The starting design is a helical minibinder of 82 residues, set against a DUF3830 family protein from Deinococcaceae.

Target: MLLTFRFGDEVLRADLDPANAPRTCEALTGALVEPVRIRVKHAMFTGPEMSMQLPHDRYAHLLEVPQEAATILPQPGQVLFTPLPAYVWPGARTPILDLGLYYGPHARTFFPVGWLPGNAFARVRPEDFEAMRRIGAGLLDTGARDVELTVQGR

Starting binder: MSKRRITKEEVLELNRVFNENFGYNQDTINERPEELITQRQFQRLVLSVVPGFETEADFWDAYMEAYRRLSNDPEVRELLFR

Modelled complex:
């Protein structure tokens, strides 16, 4: 089963890991029943991360996903899901449903408020790494981009 | 080899700047993305608030040291919700 990230004409394909993150994989595949169009931006703190937010009002039930396969040291190609309640810090007025695609080395899930582990539930296919690195590095300067998320191979 | 330590006052000011910019507010990225600054704009802002670092990497190493050093300070803990 794949989670795909479409950036215009380019697609990054991530294989789900239900053996290690069964609840995260089940919850996300059950929630993403149709394509979801959202925004992606470069992370400010964690290093080489593309950060995406699932709309909190539509996907609020995903806050119940527990930590599993959680890491603070994500590796290149890993996709992390990090559900956080509202007001995890003062400026976070709504729940946060973060999908982090880590495109390079030396990432840490370290924020001004401390360490926030994420569920490593998927991995980008090695064949897509070159495009992944280019897209991620490009986000350093562009601000938010459109991305379409699709679950395939159900 | 940076010898520069980030002070308690700088940690408090950086967190004020962080909270004011709302870079992690989900409503902002999906609803009003034009109000978000880029990672490079944020990096420049951070280095202007806490001067003395040549690179973002050197800054974040120093911030992690300050976080560990100040982790039991009551004012810092209350601000960081830890």
């Amino acid at each position: 089963m794949l989670l795909t990230f479409r950036f215009g004409d380019e697609v990054l394909r991530a294989d789900l890991d239900p053996a290690n993150a069964p609840r995260t994989c089940e919850a996300l595949t059950g929630a993403l029943v149709e394509p979801v169009r959202i925004r992606v931006k470069h992370a400010m703190f964690t290093g080489p991360e593309m950060s995406m937010q699932l709309p909190h009002d539509r996907y609020a039930h995903l806050l119940e996903v527990p930590q599993e396969a959680a890491t603070i040291l994500p590796q290149p190609g890993q996709v992390l899901f990090t559900p956080l309640p509202a007001y995890v810090w003062p400026g976070a007025r709504t729940p946060i449903l973060d999908l982090g695609l880590y495109y390079g080395p030396h990432a840490r899930t370290f924020f001004p408020v401390g360490w926030l582990p994420g569920n490593a539930f998927a991995r980008v296919r090695p064949e897509d790494f070159e495009a992944m690195r280019r897209i991620g590095a490009g986000l350093l300067d562009t601000g938010a981009r459109d991305v379409e998320l699709t679950v395939q191979g159900r | 080899m940076s010898k520069r330590r980030i002070t308690k006052e700088e940690v408090l000011e950086l967190n004020r700047v962080f909270n004011e910019n709302f870079g992690y507010n989900q409503d902002t990225i999906n609803e009003r993305p034009e109000e978000l600054i880029t990672q490079r704009q944020f990096q420049r802002l951070v280095l202007s608030v806490v001067p003395g670092f040549e690179t973002e990497a050197d800054f974040w190493d120093a911030y992690m040291e300050a976080y560990r050093r100040l982790s039991n300070d009551p004012e810092v803990r209350e601000l960081l919700f830890r």

The binder's first three helices cover a hydrophobic patch formed by target Met44, Phe45, Phe110 and Pro112, while binder Asp27 and Arg40 form salt bridges with target Arg93 and Asp141, respectively. All structures and outcomes here are computed rather than measured, so real binding may differ. Each mutant alters the current lead, the best binder so far, and residues are the binder's unless assigned to the target.

## Positions 56 and 63

If you try tyrosine in place of Glu56 and methionine in place of Tyr63, what do you anticipate? A large improvement in predicted binding.

In helix 3, Tyr56 hydrogen-bonds to the backbone of target Met44, which glutamate only grazes. Met63 keeps target Phe110 but loses target Pro112. The binder also shifts, bringing Phe22 against target Met44 and Ile96. Neither mutation can be credited alone, and both carry forward.

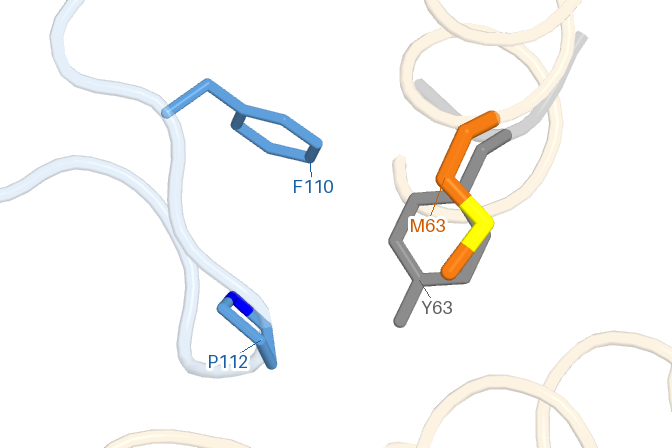
Methionine (new, orange) in place of Tyr63 (old, gray), with target Phe110 and Pro112 (blue). Dashes in these pictures mark polar contacts in a single prediction; a bond that most other predictions lack is treated as absent in the text.

## Positions 15 and 64

Would skipping leucine in place of Asn15 and arginine in place of Met64 mean missing a better binder? Yes, predicted binding improves, and both join the current lead.

In helix 1, Leu15 trades a hydrogen bond to the backbone of target Pro112 for packing, which plausibly suits that nonpolar ring. Arg64 retains methionine's contacts with target Phe110 and Trp115, though not target Arg108.

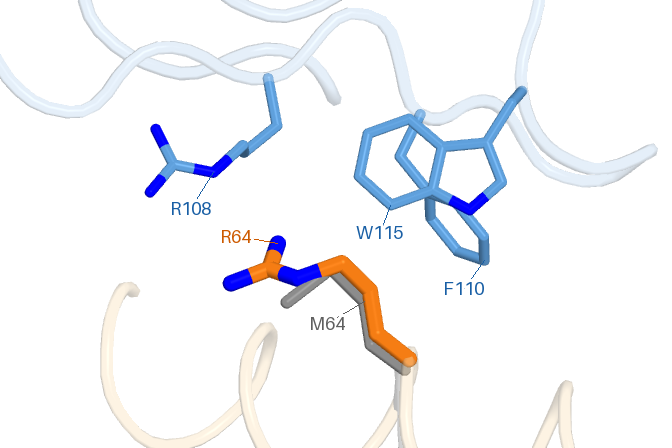
Arginine in place of Met64, with target Arg108, Phe110 and Trp115.

## Positions 12 and 64

Does a mutant with lysine in place of Leu12 and methionine in place of Arg64 gain or lose affinity? Neither, by prediction, so the current lead stays.

Neither residue at position 12 steadily touches the target. Methionine regains target Arg108, but either long side chain seems able to cover target Phe110 and Trp115.

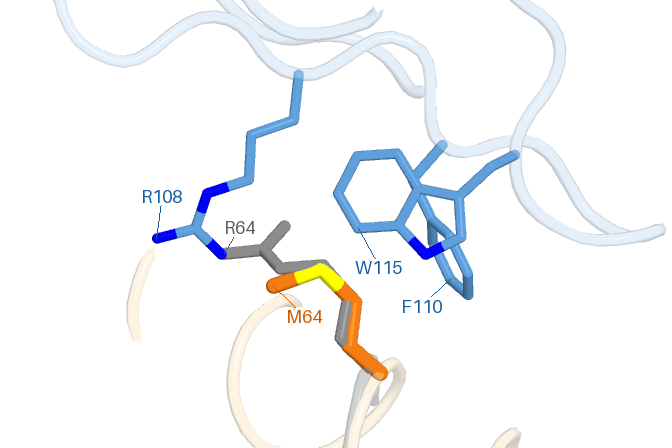
Methionine in place of Arg64, with target Arg108, Phe110 and Trp115.

## Positions 21 and 29

Say we put serine in place of Asn21 and phenylalanine in place of Ile29: gain, loss or no real change? A predicted loss, so neither is kept.

Position 21 only brushes target Met44 either way. Phe29 adds packing against target Val40 but loses the hydrogen bond from its backbone to target Arg39, suggesting that the bulky ring displaces this part of helix 1.

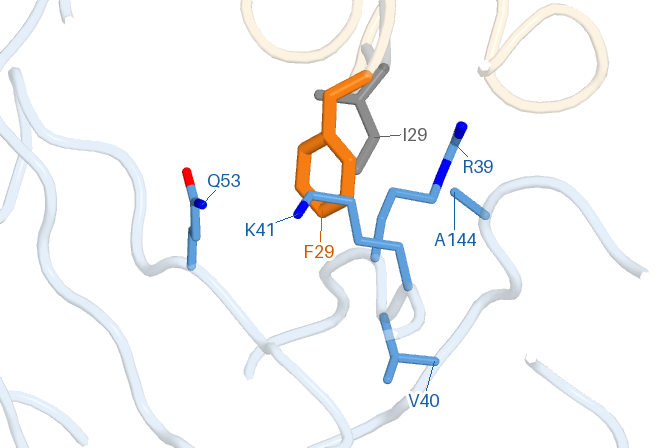
Phenylalanine in place of Ile29, with target Arg39, Val40, Lys41 and Ala144.

## Positions 19 and 25

With glutamate in place of Asn19 and serine in place of Asn25, is binding better or worse? Far worse, as modelled, and the current lead stands.

Glu19 still meets target Pro90 but loses asparagine's hydrogen bond to the backbone of target Gly91, perhaps because it is too long. Ser25 also gives up packing against target Lys41.

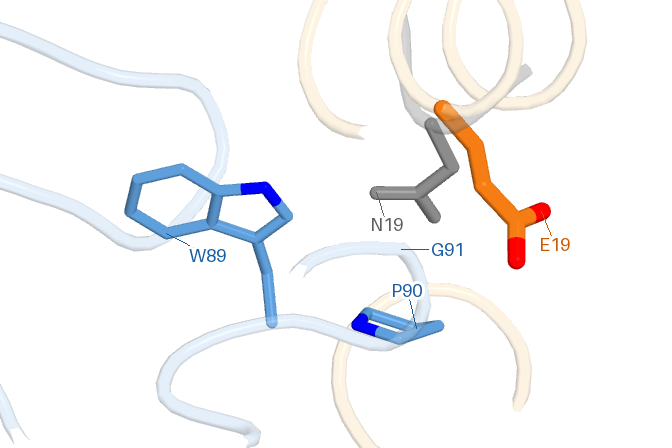
Glutamate in place of Asn19, with target Trp89, Pro90 and Gly91.

## Positions 12, 63 and 81

Is affinity likely to rise or fall with lysine in place of Leu12, tyrosine in place of Met63 and valine in place of Phe81? It is predicted to rise, and all three carry forward.

Met63 has no stable contact by this stage, whereas tyrosine lies against target Phe110 and Pro112 and hydrogen-bonds to the proline's backbone. Lys12 stays off the interface, and Val81 gives up target Val113. Tyrosine is a plausible contributor, though it is not tested alone.

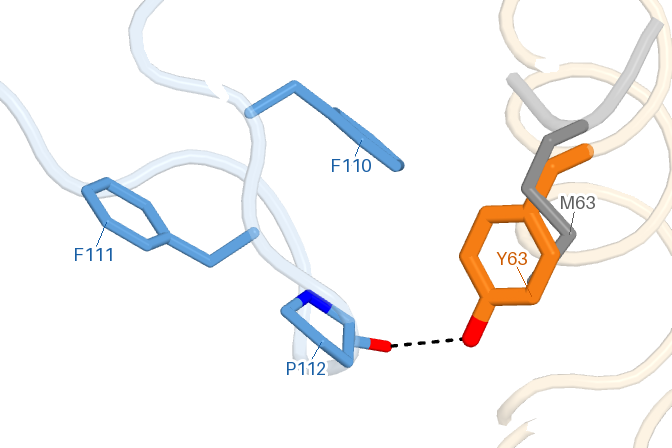
Tyrosine in place of Met63, with target Phe110, Phe111 and Pro112.

## Positions 36 and 67

What would you expect from methionine in place of Leu36 and proline in place of Tyr67? A steep decline in predicted binding, so both are set aside.

Loop residue 36 moves from target Gly143 to target Lys41 and Ala144. Pro67 loses tyrosine's contacts with target Phe110, Val113 and Gly114 and, lacking an amide hydrogen, may distort helix 3.

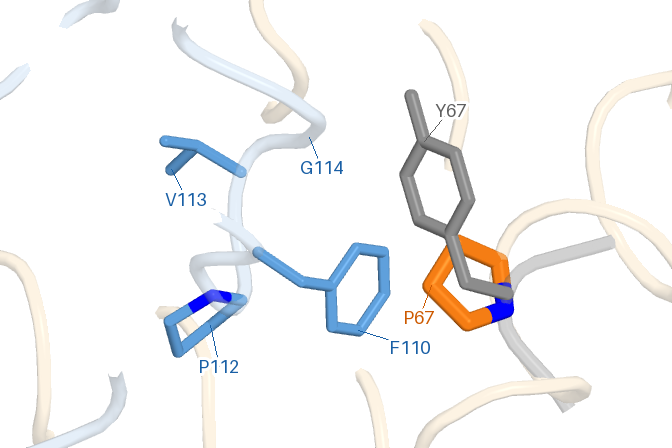
Proline in place of Tyr67, with target Phe110, Val113 and Gly114.

## Positions 30 and 81

Would we overlook a better binder by omitting aspartate in place of Asn30 and threonine in place of Val81? No, computed binding is about the same, and the current lead stays.

Residue 30 bonds to target Arg39 through its own backbone, which aspartate does too. Residue 81 remains at the fringe of target Pro90.

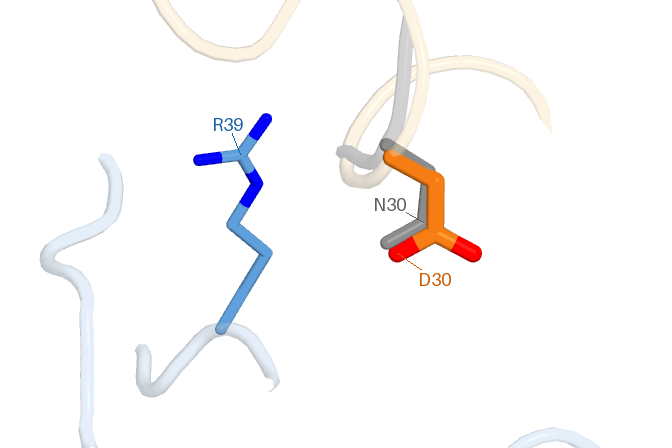
Aspartate in place of Asn30, with target Arg39.

## Positions 21, 29 and 33

Is affinity gained or lost with isoleucine in place of Asn21, glycine in place of Ile29 and aspartate in place of Pro33? Much is lost, by prediction, and none is kept.

Ile21 gains packing against target Met44, and Asp33 forms a salt bridge with target Arg39. Gly29, however, loses its backbone hydrogen bond and isoleucine's packing against target Arg39, Lys41 and Ala144. Adding glycine while removing proline may also loosen this segment.

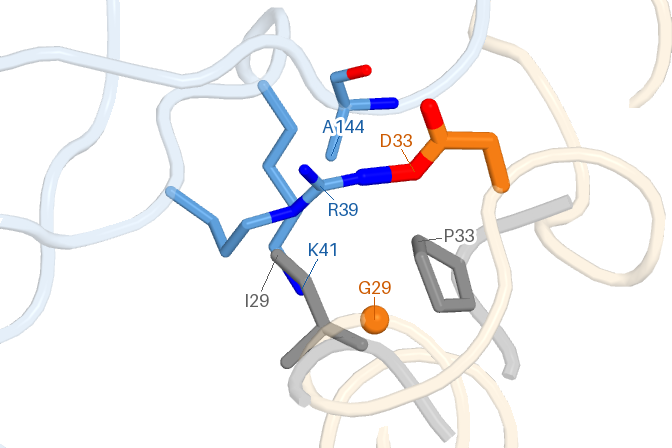
Glycine in place of Ile29 and aspartate in place of Pro33, with target Arg39, Lys41 and Ala144.

## Positions 63 and 67

Suppose we put arginine in place of Tyr63 and glutamate in place of Tyr67: gain, loss or neither? A large predicted loss, leaving the current lead unchanged.

Both tyrosines rest on target Phe110 and hydrogen-bond to the target backbone nearby. Charges probably suit this nonpolar loop poorly, but the mutant cannot be placed reliably, so its contacts are unknown.

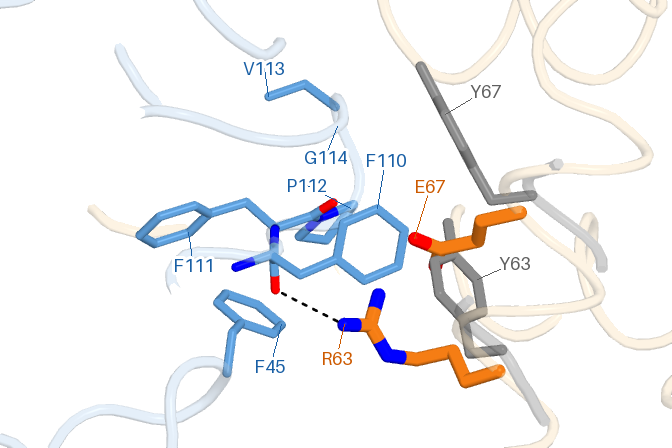
Arginine in place of Tyr63 and glutamate in place of Tyr67, with target Phe110, Pro112 and Val113.

## Positions 33, 64 and 67

Would a mutant with leucine in place of Pro33, alanine in place of Arg64 and glutamine in place of Tyr67 bind better or worse? Far worse, by prediction, so it is dropped.

The original residues touch target Arg39, Trp115 and Val113, respectively, among others. The mutant's placement is too uncertain for contacts to explain the result.

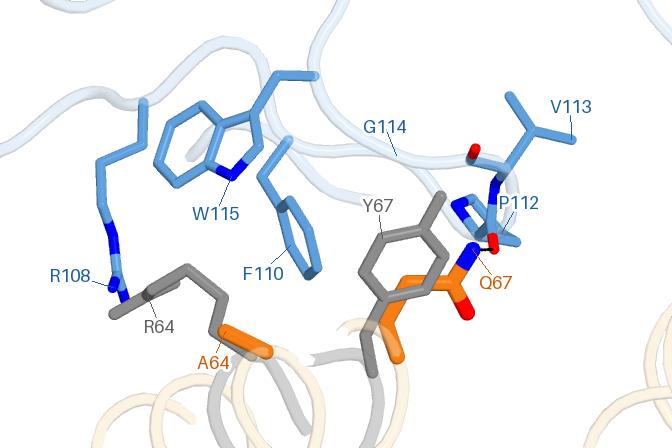
Alanine in place of Arg64 and glutamine in place of Tyr67, with target Arg108, Phe110, Val113 and Trp115.

## Positions 22 and 81

How is affinity likely to move with tyrosine in place of Phe22 and phenylalanine in place of Val81? It is expected to hold, and the current lead stays.

Tyr22 fills the same pocket of target Met44, Phe45, Trp89, Ala92 and Ile96, adding a hydrogen bond to target Gln53 without evident benefit. Position 81 still hardly reaches the target.

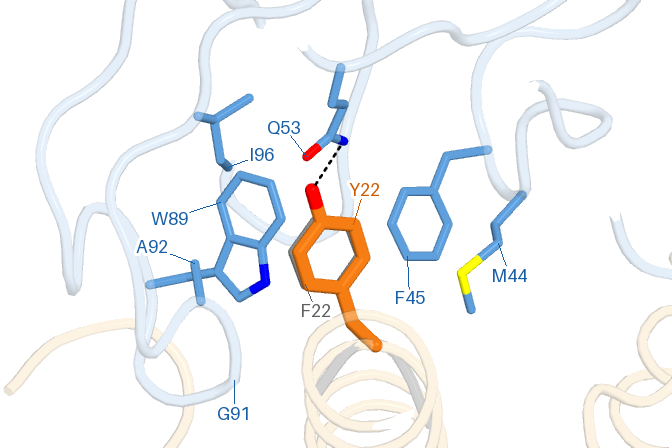
Tyrosine in place of Phe22, with target Met44, Phe45, Gln53 and Trp89.

## Positions 22 and 64

What do you anticipate from leucine in place of Phe22 and isoleucine in place of Arg64? A sharp decline in modelled binding, so neither is kept.

Leu22 reaches only target Phe45 and Trp89, apparently underfilling the pocket. Ile64 removes a positive charge beside target Arg108 but loses target Trp115, so either mutation could contribute.

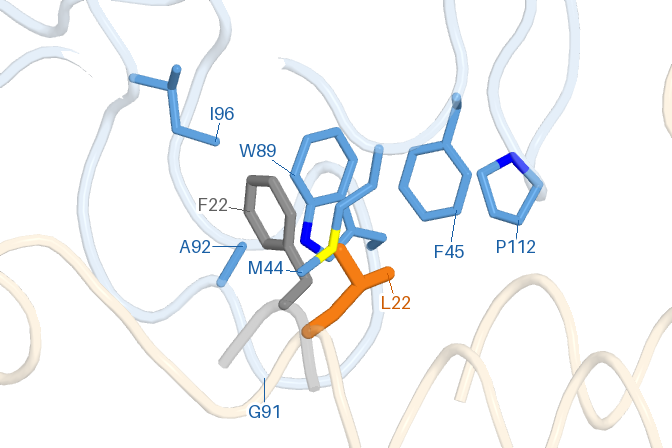
Leucine in place of Phe22, with target Met44, Phe45, Trp89 and Ile96.

## Positions 30 and 56

Would leaving out glutamine in place of Asn30 and valine in place of Tyr56 cost us a better binder? No, predicted binding declines, and the current lead stands.

Gln30 preserves the bond from its backbone to target Arg39. Valine, short and without a hydroxyl, loses tyrosine's hydrogen bond to the backbone of target Met44, which seems the likelier cause.

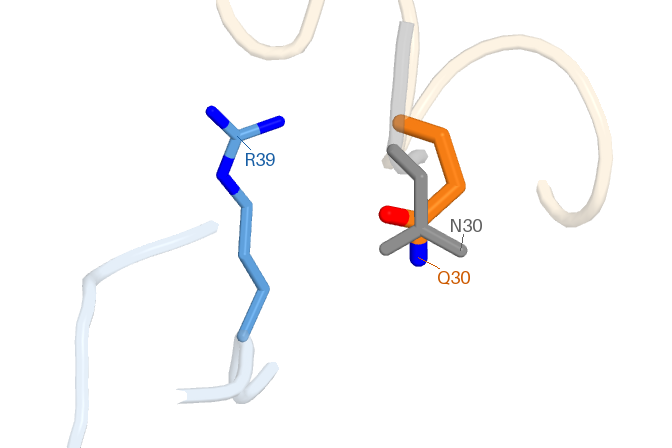
Glutamine in place of Asn30, with target Arg39.

## Positions 26 and 82

Does the binder gain or lose affinity with serine in place of Gln26 and proline in place of Arg82? It is predicted to lose heavily, so both are dropped.

In helix 1, Gln26 hydrogen-bonds to target Thr94 and the backbone of target Arg93. The shorter serine bonds instead to the backbone of target His56, and Asp27 loses its salt bridge. Residue 82 touches target Tyr87 either way.

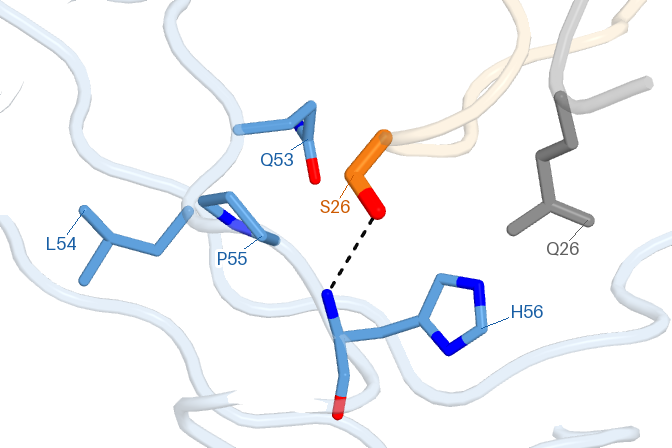
Serine in place of Gln26, with the old binder overlaid on the new pose and target Gln53, Pro55 and His56.

## Positions 22 and 26

Say we introduce valine in place of Phe22 and methionine in place of Gln26: gain, loss or little change? A large computed loss, and neither carries forward.

Val22 retains only target Met44 and Phe45. Met26 reaches target Trp89 and Ile96, which residue 22 has vacated, but lacks the amide for glutamine's hydrogen bonds.

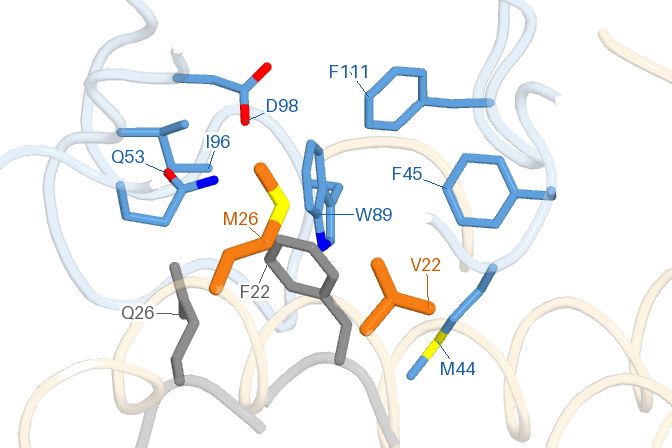
Valine in place of Phe22 and methionine in place of Gln26, with target Met44, Phe45, Trp89 and Ile96.

## Positions 19, 23 and 64

Is binding better or worse with aspartate in place of Asn19, alanine in place of Gly23 and glutamate in place of Arg64? About the same, as predicted, so the current lead stays.

Asp19, similar to asparagine in length, keeps the hydrogen bond to target Gly91, while Ala23 exchanges its own for packing. Glu64 turns a like-charge pairing with target Arg108 into a salt bridge, but losses elsewhere may offset that.

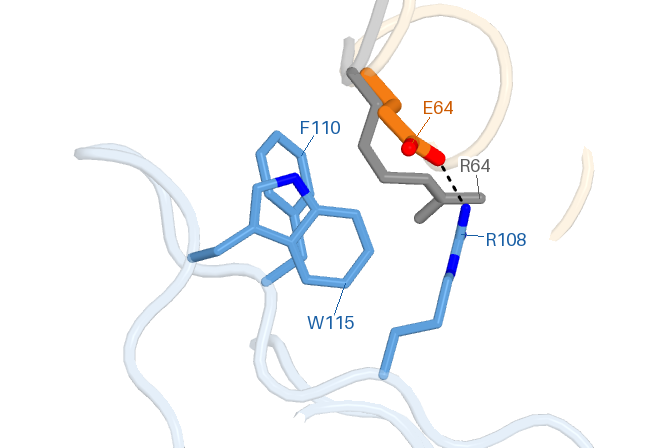
Glutamate in place of Arg64, with target Arg108, Phe110 and Trp115.

## Positions 26 and 80

Are glutamate in place of Gln26 and phenylalanine in place of Leu80 likely to raise or lower affinity? They are expected to lower it greatly, and neither is kept.

Glu26 forms a salt bridge with target Lys41, but loses glutamine's hydrogen bonds and sits near target Asp98, which probably repels it. In helix 4, either residue 80 contacts target Val113.

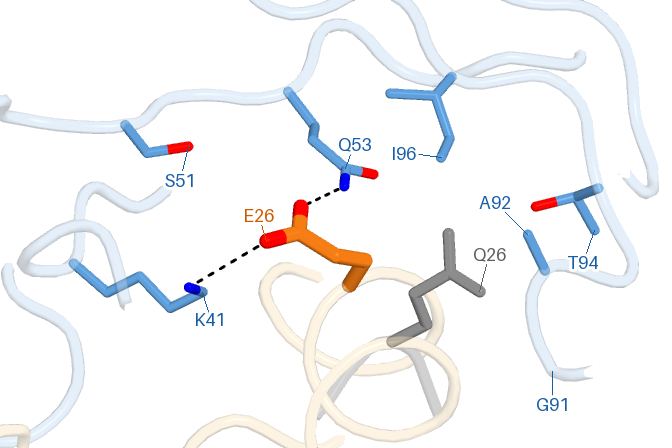
Glutamate in place of Gln26, with target Lys41, Ala92 and Thr94.

## Positions 23, 36 and 67

What would you expect from serine in place of Gly23, methionine in place of Leu36 and alanine in place of Tyr67? Essentially no predicted change, so the current lead stays.

Ser23 still bonds to target Gly91, and Met36 adds target Lys41 and Ala144. Ala67 keeps only target Phe110. Either the other mutations compensate, or the ring is dispensable when its replacement is nonpolar and favors a helix.

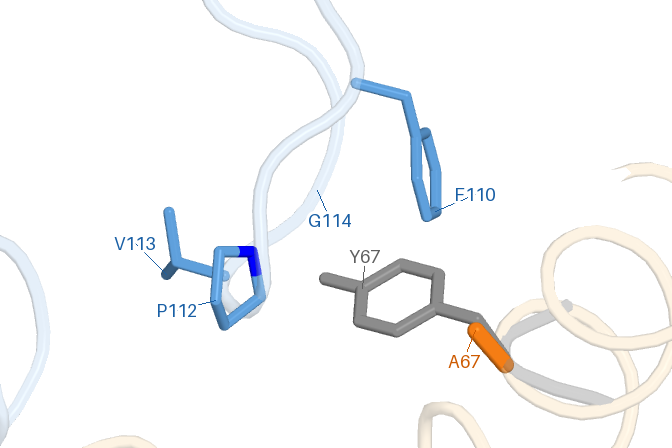
Alanine in place of Tyr67, with target Phe110, Val113 and Gly114.

## What the predictions favor

The best design of the series: MSKRRITKEEVKELLRVFNENFGYNQDTINERPEELITQRQFQRLVLSVVPGFETYADFWDAYREAYRRLSNDPEVRELLVR

It differs from the start by Lys12, Leu15, Tyr56, Arg64 and Val81, and is predicted to bind far better, with a confidently modelled interface.

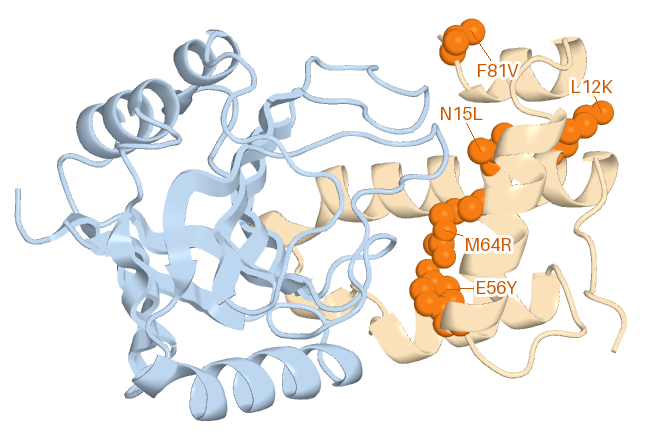
The final complex, with the target pale blue, the binder pale orange and side chains that differ from the start as orange spheres.

Because the mutations come in groups, the preferences at single positions are inferences. In helix 1, the predictions favor an aromatic ring at 22 for the pocket around target Phe45 and Trp89, glutamine at 26 for target Arg93 and Thr94, and isoleucine at 29 against target Arg39. Asparagine or aspartate fits at 19, and leucine at 15. In helix 3, they favor tyrosines at 56 and 63, each hydrogen-bonding to the target's backbone. Gln39, Arg40, Phe42 and Trp60 also carry the interface, though their alternatives are untested.

Position 64 accepts long side chains of differing charge that cover target Phe110 and Trp115, and positions 12 and 81 appear tolerant. The predictions disfavor shrinking residue 22, replacing Gln26, glutamate at 19, glycine or phenylalanine at 29, proline at 67, and charges at both 63 and 67. In these models, a new salt bridge does not make up for lost packing and lost backbone hydrogen bonds.